Interviewer: The target is the dodecin flavoprotein from Acidimicrobiales: MSGKTYKKTNLIGESPDSIEAAVETALKRSAQKVRGQEWCEIKDIRANVNESGGVDMWQVELQVAFVVES

The starting binder is a nanobody, numbered sequentially along its chain: QVQLVETGGGSVQAGDSLTLSCAASERISSLLTMGWYRQVPGKEREPVAALGIATGSINYADSVEGRFTISRDNAKNTMYLRMSSLKPEDTAVYYCAAMGLLSILIYKRYWGQGTQVTVSS

Co-folded model of the target and the binder:
Amino acid sequence: MSGKTYKKTNLIGESPDSIEAAVETALKRSAQKVRGQEWCEIKDIRANVNESGGVDMWQVELQVAFVVES
Amino acid sequence: QVQLVETGGGSVQAGDSLTLSCAASERISSLLTMGWYRQVPGKEREPVAALGIATGSINYADSVEGRFTISRDNAKNTMYLRMSSLKPEDTAVYYCAAMGLLSILIYKRYWGQGTQVTVSS
Repeated sequence: MSGKTYKKTNLIGESPDSIEAAVETALKRSAQKVRGQEWCEIKDIRANVNESGGVDMWQVELQVAFVVES
Repeated sequence: QVQLVETGGGSVQAGDSLTLSCAASERISSLLTMGWYRQVPGKEREPVAALGIATGSINYADSVEGRFTISRDNAKNTMYLRMSSLKPEDTAVYYCAAMGLLSILIYKRYWGQGTQVTVSS
């Protein structure tokens, strides 16, 4: 079995609901442009906060790795 | 880490229904996404149906929308694909797939072994 070649793309996903939703949404939208997404690596997690001490928006920076077709 | 096992494949006639099952080795609630793909020999694997665990979203390929239904049973750690009004063009190996944690900051796609679905005209 020969090794594959991967390319990585940086994304920032957002969601008001959760970190997981931010990641899922980013991967879904990225999949509309690229094929062969195999894994992603979370690089940063941050949040916009409001005056009441709640979270307005989760922001997750991630790298998605996808296979390069031969 | 995540193991996926498909069952329910087989040979049927055009117009028939068939339900595929995918058992996961981890709780479905711990996964990011689950879905079904299919592959005809000599062609690339294509998405059929996808389920976003965190968002609850469901998406179908245009060619199967209205005929196929993805669902899950969290208590049984099982995802299903109910395929109705099957056509010869639906003949393929069907794969269960999931995105799950490989480590605390890495999500990886995992695949099942595949199950053959054959639809005769």

All structures and outcomes here come from comparing computed predictions, not from measurements.

What does the first round, p.Ile104Pro/p.Ile106Val in the binder's CDR3, do?

Designer: It is expected to enhance affinity. Position 104 has no consistent target contact as either residue. Ile106 rests against the target's Trp39 and Glu41, while the smaller valine keeps only Glu41. These contacts don't explain the gain. Proline may stiffen the loop, but neither mutation can be credited alone. Both enter the running best.

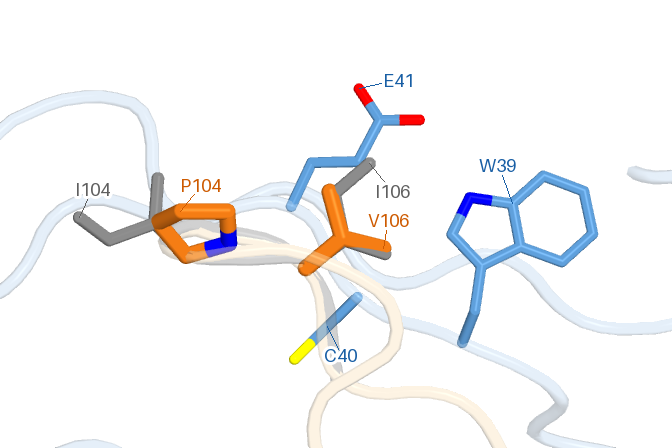
Close-up of p.Ile104Pro/p.Ile106Val, with old side chains gray, new ones orange, and target Trp39, Cys40 and Glu41 blue. These views use one predicted model apiece and draw its polar contacts as dashes; a bond that most other predictions lack is treated as absent in the text.

Interviewer: What about p.Gly52Asn/p.Tyr107Leu, in CDR2 and CDR3?

Designer: Predicted affinity is far lower. In the running best, Gly52 grazes the target's Glu24, while Tyr107 lies against Cys40 on a target strand and shares a backbone hydrogen bond with it. The variant cannot be placed reliably, so its contacts are unknown, and the pair is dropped.

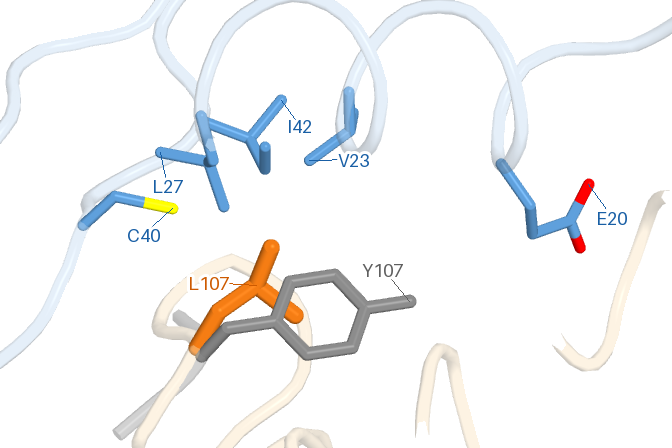
Close-up of p.Tyr107Leu with target Glu20, Val23, Leu27, Cys40 and Ile42.

Interviewer: And p.Tyr107Gly by itself?

Designer: That is expected to reduce affinity sharply, and no dependable binding arrangement emerges. Glycine could in principle keep the backbone bond to target Cys40, but it has no side chain to lay against that residue and makes the loop more flexible. The tyrosine side chain therefore seems important, and it stays.

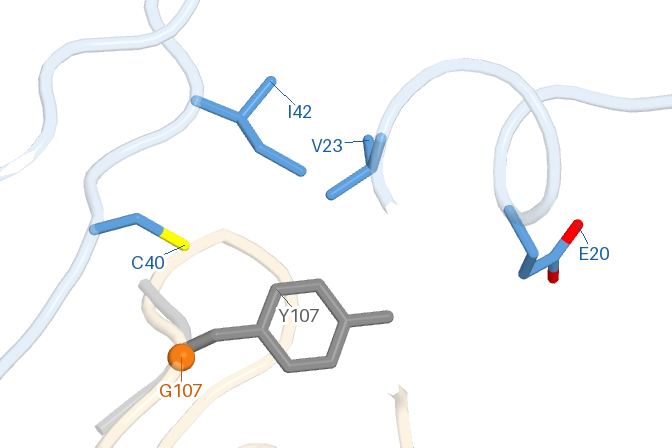
Close-up of p.Tyr107Gly with target Glu20, Val23, Cys40 and Ile42.

Interviewer: How does p.Leu102Glu, also in CDR3, fare?

Designer: Predicted affinity is higher. Neither leucine nor glutamate makes a lasting contact with the target, so no direct interaction accounts for it. A charged side chain may suit this part of the loop better than a greasy one, though that is conjecture. Glu102 joins Pro104 and Val106 in the running best.

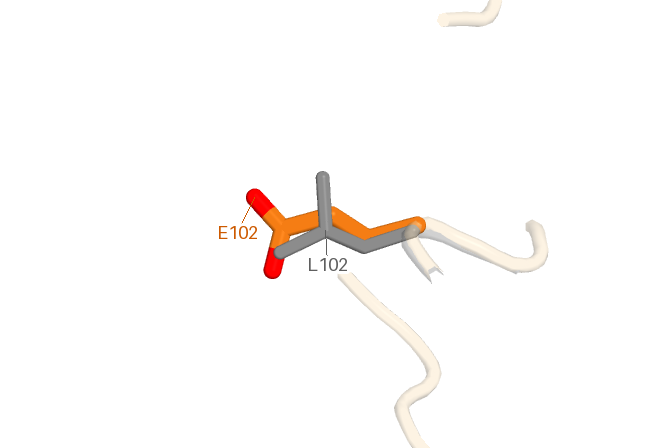
Close-up of p.Leu102Glu, with no target residue near enough to be drawn.

Interviewer: What happens with p.Leu32Val/p.Met99Val, in CDR1 and CDR3?

Designer: The pair is expected to reduce affinity greatly and is not kept. Leu32 spans Glu20, Val23 and Glu24 on the target's helix, whereas the shorter valine reaches only Glu24. Met99 skims target Leu27, Glu38 and Trp39, and its replacement skims just Leu27. Elsewhere, binder Tyr107 gains contact with target Ile42, but binder Arg109 loses its hydrogen bond to Gln37 and its packing against Glu38. Lost reach is a plausible cause, though the mutations' shares cannot be separated.

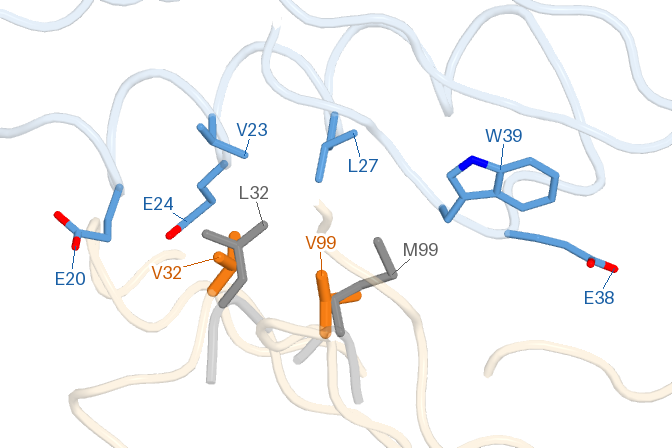
Close-up of p.Leu32Val/p.Met99Val with target Glu20, Val23, Glu24, Leu27, Glu38 and Trp39.

Interviewer: What does p.Thr33Lys do in CDR1?

Designer: It gives much lower predicted affinity. Threonine only brushes the target's Glu24, while lysine settles against it, as does binder Ala54 in this variant. Lysine beside glutamate sounds attractive, but no salt bridge appears. The added contacts leave the loss unexplained, and Thr33 stays.

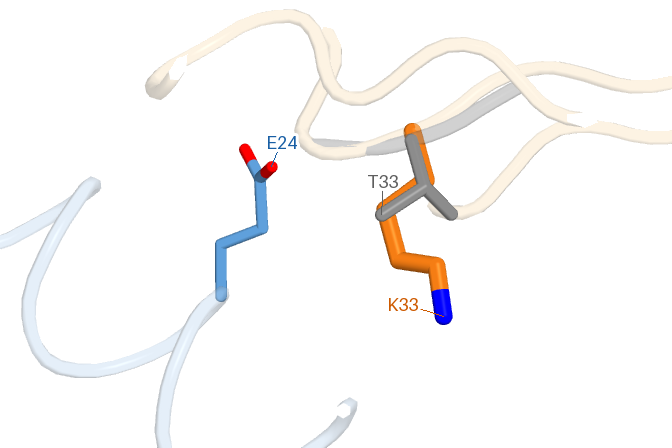
Close-up of p.Thr33Lys with target Glu24.

Interviewer: And p.Arg109Gly in CDR3?

Designer: Predicted affinity is lower. Arginine hydrogen-bonds to the backbone of target Gln37, pairs backbone to backbone with Glu38, and lies against that glutamate. Glycine retains only the backbone pairing. Binder Thr33 makes fuller contact with target Glu24, but apparently that cannot replace what the long side chain supplies. The running best keeps arginine.

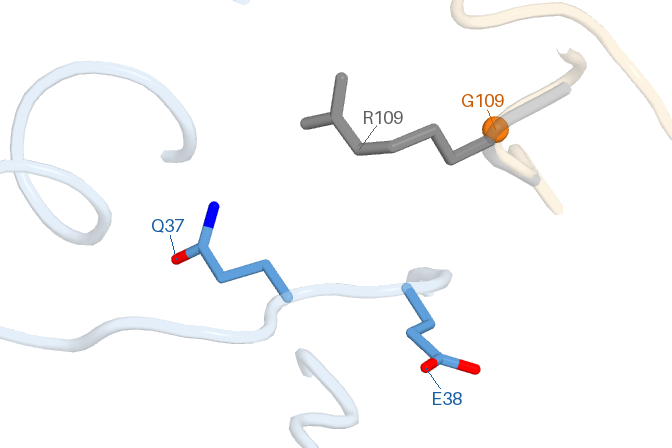
Close-up of p.Arg109Gly with target Gln37 and Glu38.

Interviewer: The next round is p.Ala54Tyr/p.Ser57Asp, both in CDR2. What is the result?

Designer: Predicted affinity is essentially unchanged. Tyrosine does what alanine does, touching target Glu20 and Ala21 and bonding to Glu24 through its backbone. Ser57 lightly meets target Glu24 and Lys28, and aspartate forms a salt bridge with that lysine. However, binder Asn59 loses its own hydrogen bond to Lys28, so one polar partner may simply replace another. Neither mutation is carried forward.

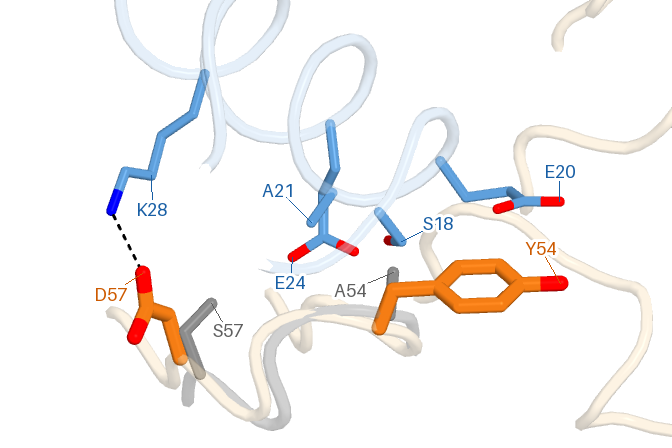
Close-up of p.Ala54Tyr/p.Ser57Asp with target Ser18, Glu20, Ala21, Glu24 and Lys28.

Interviewer: What about p.Leu32His in CDR1?

Designer: It is expected to reduce affinity substantially. Of leucine's contacts with target Glu20, Val23 and Glu24, histidine preserves only Glu20. A flat, polar ring probably fits this stretch of helix less well than a branched hydrocarbon. Valine here also covers less of the helix and misses Val23, which suggests that both reach and shape matter. Leu32 is retained.

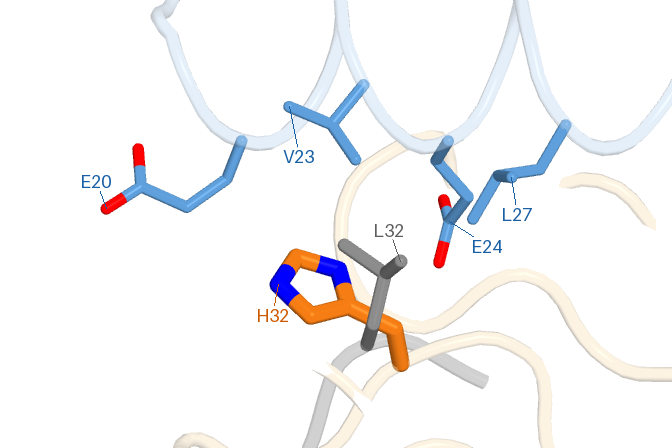
Close-up of p.Leu32His with target Glu20, Val23, Glu24 and Leu27.

Interviewer: How does p.Tyr107Ile in CDR3 compare with the running best?

Designer: Its predicted affinity is far lower. Tyrosine now sits against target Val23 as well as Cys40. Isoleucine maintains the Cys40 contact and backbone bond but loses Val23. Being hydrophobic is apparently not enough, and the long aromatic side chain may be needed to reach from the target's strand to its helix. The mutation is discarded.

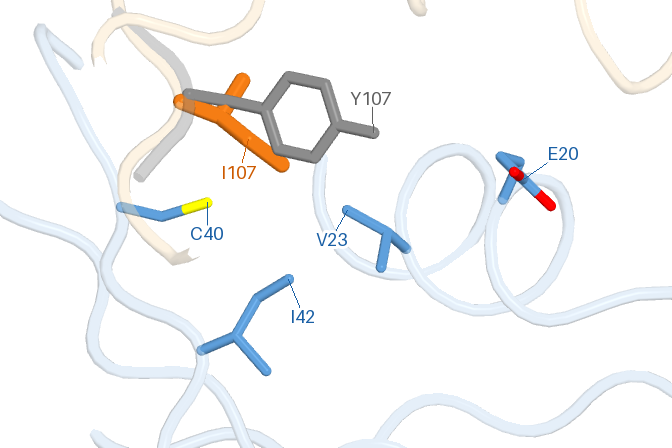
Close-up of p.Tyr107Ile with target Glu20, Val23, Cys40 and Ile42.

Interviewer: And p.Tyr107Asp/p.Arg109Leu, in the same loop?

Designer: Together they are expected to reduce affinity severely, so the running best stands. The original residues engage target Val23, Cys40, Gln37 and Glu38, but the variant's placement is too uncertain to say what survives. The result agrees with the losses from changing either position alone, without showing how much aspartate or leucine each costs.

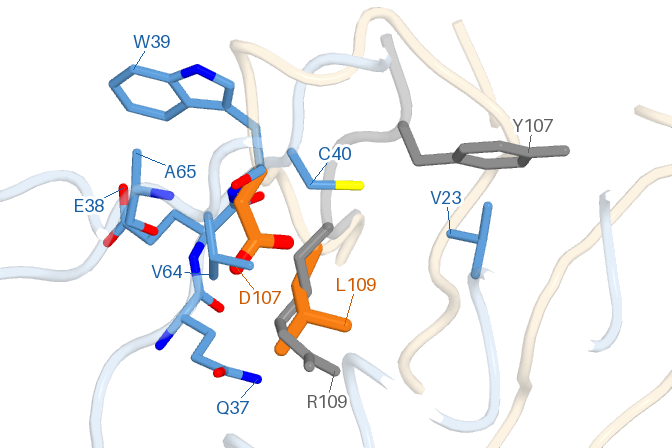
Close-up of p.Tyr107Asp/p.Arg109Leu laid onto the earlier design's pose, with target residues including Val23, Gln37, Glu38, Trp39 and Cys40.

Interviewer: What comes of p.Gly52Ile/p.Leu105Val, in CDR2 and CDR3?

Designer: Much lower predicted affinity, and neither is kept. Gly52 sits at the fringe of target Glu24, while Leu105 both leans on target Ile42 and pairs with its backbone. The variant has no trustworthy modelled position. Added bulk at 52 or shorter reach at 105 could be responsible.

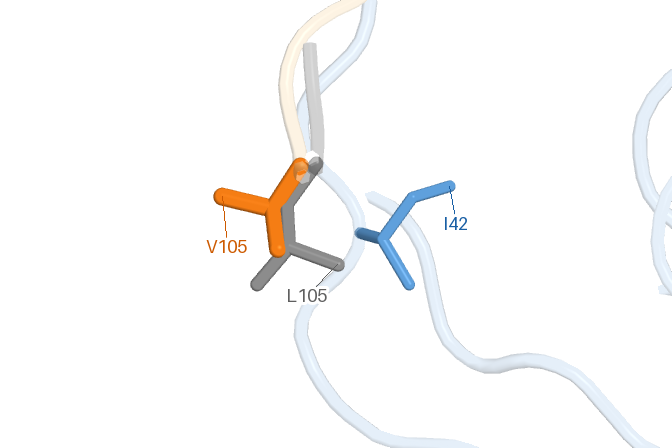
Close-up of p.Leu105Val with target Ile42.

Interviewer: What about p.Gly52Asn/p.Leu105Ile at those same positions?

Designer: Predicted affinity is again far lower. Asparagine adds only a glancing touch on target Lys28 to glycine's faint contact with Glu24. Isoleucine holds the backbone bond to target Ile42 but loses leucine's packing there, although binder Tyr107 picks up contact with Ile42. Branching next to the backbone, shared by isoleucine and valine, may fit poorly at 105, but both come with a change at 52. This pair is dropped too.

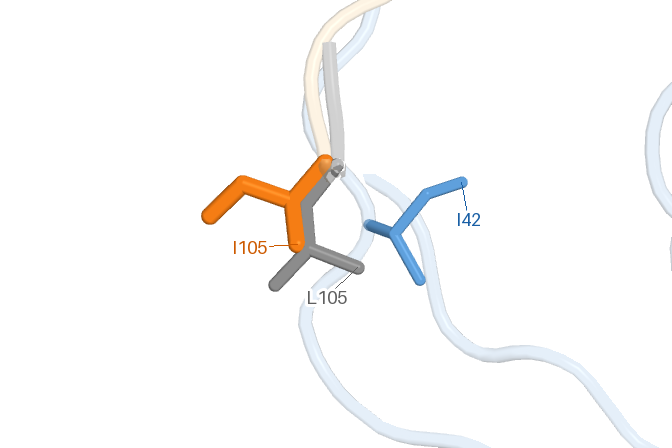
Close-up of p.Leu105Ile with target Ile42.

Interviewer: What does p.Arg109His do in CDR3?

Designer: It is expected to reduce affinity. Histidine preserves the hydrogen bonds to the backbones of target Gln37 and Glu38, yet no longer lies snugly against Glu38. Glycine loses that same packing, which suggests that arginine contributes more than hydrogen bonds. Arg109 remains.

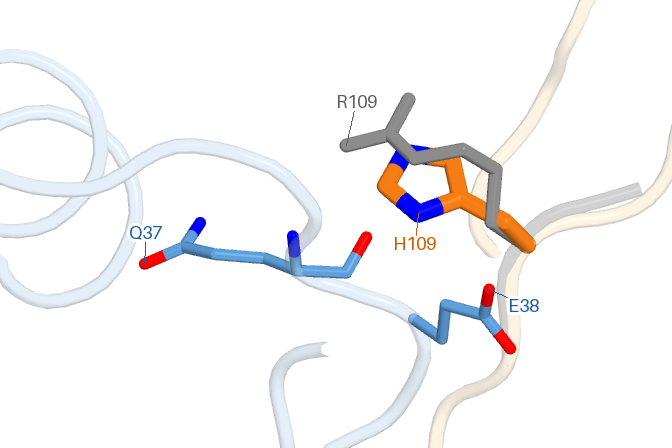
Close-up of p.Arg109His with target Gln37 and Glu38.

Interviewer: And p.Thr55Asp in CDR2?

Designer: Predicted affinity is lower by a wide margin. Threonine nestles against target Ala21 and Glu24, hydrogen-bonding to the latter through both backbone and side chain. Of these, aspartate keeps only the backbone bond, and it puts a negative charge beside Glu24. It gains a salt bridge to target Lys28 while binder Asn59 loses its bond there. Repulsion and lost fit probably outweigh the bridge, and threonine stays.

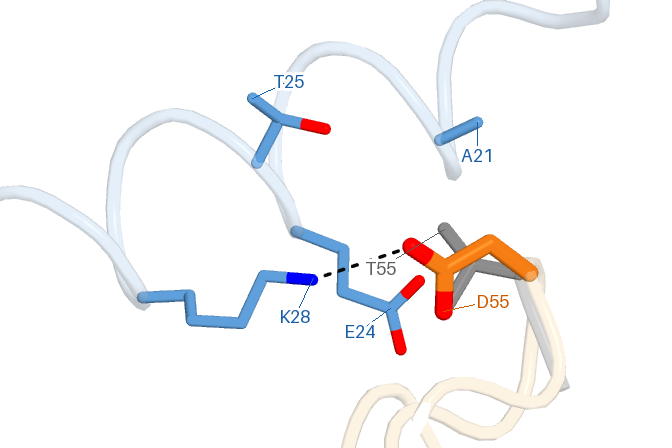
Close-up of p.Thr55Asp with target Ala21, Glu24, Thr25 and Lys28.

Interviewer: How does p.Gly52Ser/p.Arg109Phe, in CDR2 and CDR3, turn out?

Designer: It is expected to reduce affinity greatly and is not adopted. Serine turns glycine's slight contact with target Glu24 into a hydrogen bond. Phenylalanine retains arginine's interactions with target Glu38 but loses the Gln37 bond. Along the target helix, binder Thr33 gains contact with Glu24, but binder Leu32 loses Val23, Ile53 loses its backbone bond to Glu24, and Ala54 loses Ala21. A side chain at 52 may unsettle its neighbours, though this round doesn't isolate that.

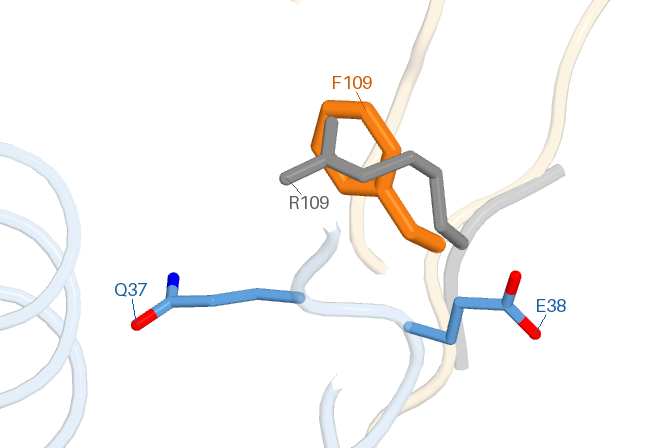
Close-up of p.Arg109Phe with target Gln37 and Glu38.

Interviewer: Which design is best overall?

Designer: The one carrying p.Leu102Glu/p.Ile104Pro/p.Ile106Val: QVQLVETGGGSVQAGDSLTLSCAASERISSLLTMGWYRQVPGKEREPVAALGIATGSINYADSVEGRFTISRDNAKNTMYLRMSSLKPEDTAVYYCAAMGLESPLVYKRYWGQGTQVTVSS

Its predicted affinity is far higher than the starting nanobody's, with moderate confidence in the modelled interface. In this model, Val106 rests against target Trp39 rather than Glu41.

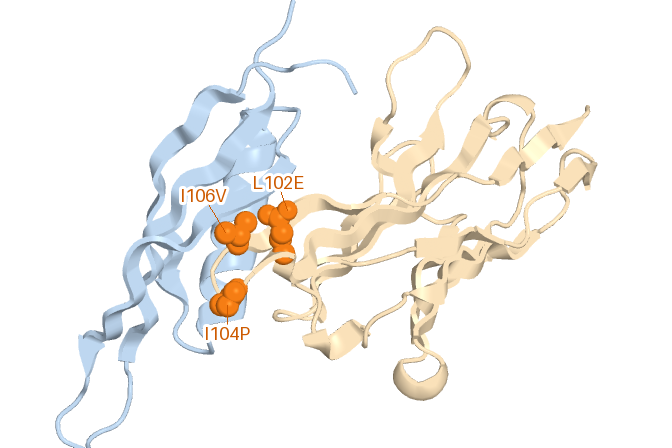
The whole final complex, with the target pale blue, the binder pale orange, and side chains that differ from the start as orange spheres.

Interviewer: So what does this target want from a binder?

Designer: The predictions favor a binder that holds a strand and the neighbouring helix together. Along the strand, binder positions 105, 107 and 109 pair with the backbones of target Ile42, Cys40 and Glu38. Side chains matter too, with tyrosine preferred at 107, where it also reaches target Val23, and arginine at 109, where it lies along Glu38. Leucine looks best at 105, although that evidence comes only from paired mutations.

Against the helix, the predictions favor leucine at binder position 32, covering target Glu20, Val23 and Glu24, and a small, neutral hydrogen-bonding threonine at 55. The binder's backbone from 53 to 55 also bonds to Glu24. Binder Asn59 bonds to target Lys28, and framework Glu44 forms a salt bridge with target Arg35, though neither binder residue is varied here.

They disfavor smaller side chains at 107 or 109, histidine at 32, lysine at 33, and a negative charge at 55. Glycine is the cautious choice at 52, since every pair that replaces it fares much worse. A new salt bridge or hydrogen bond is no guarantee when existing contacts disappear with it. The predicted gains come from CDR3 changes that leave the main contact residues in place: glutamate at 102, and proline at 104 together with valine at 106.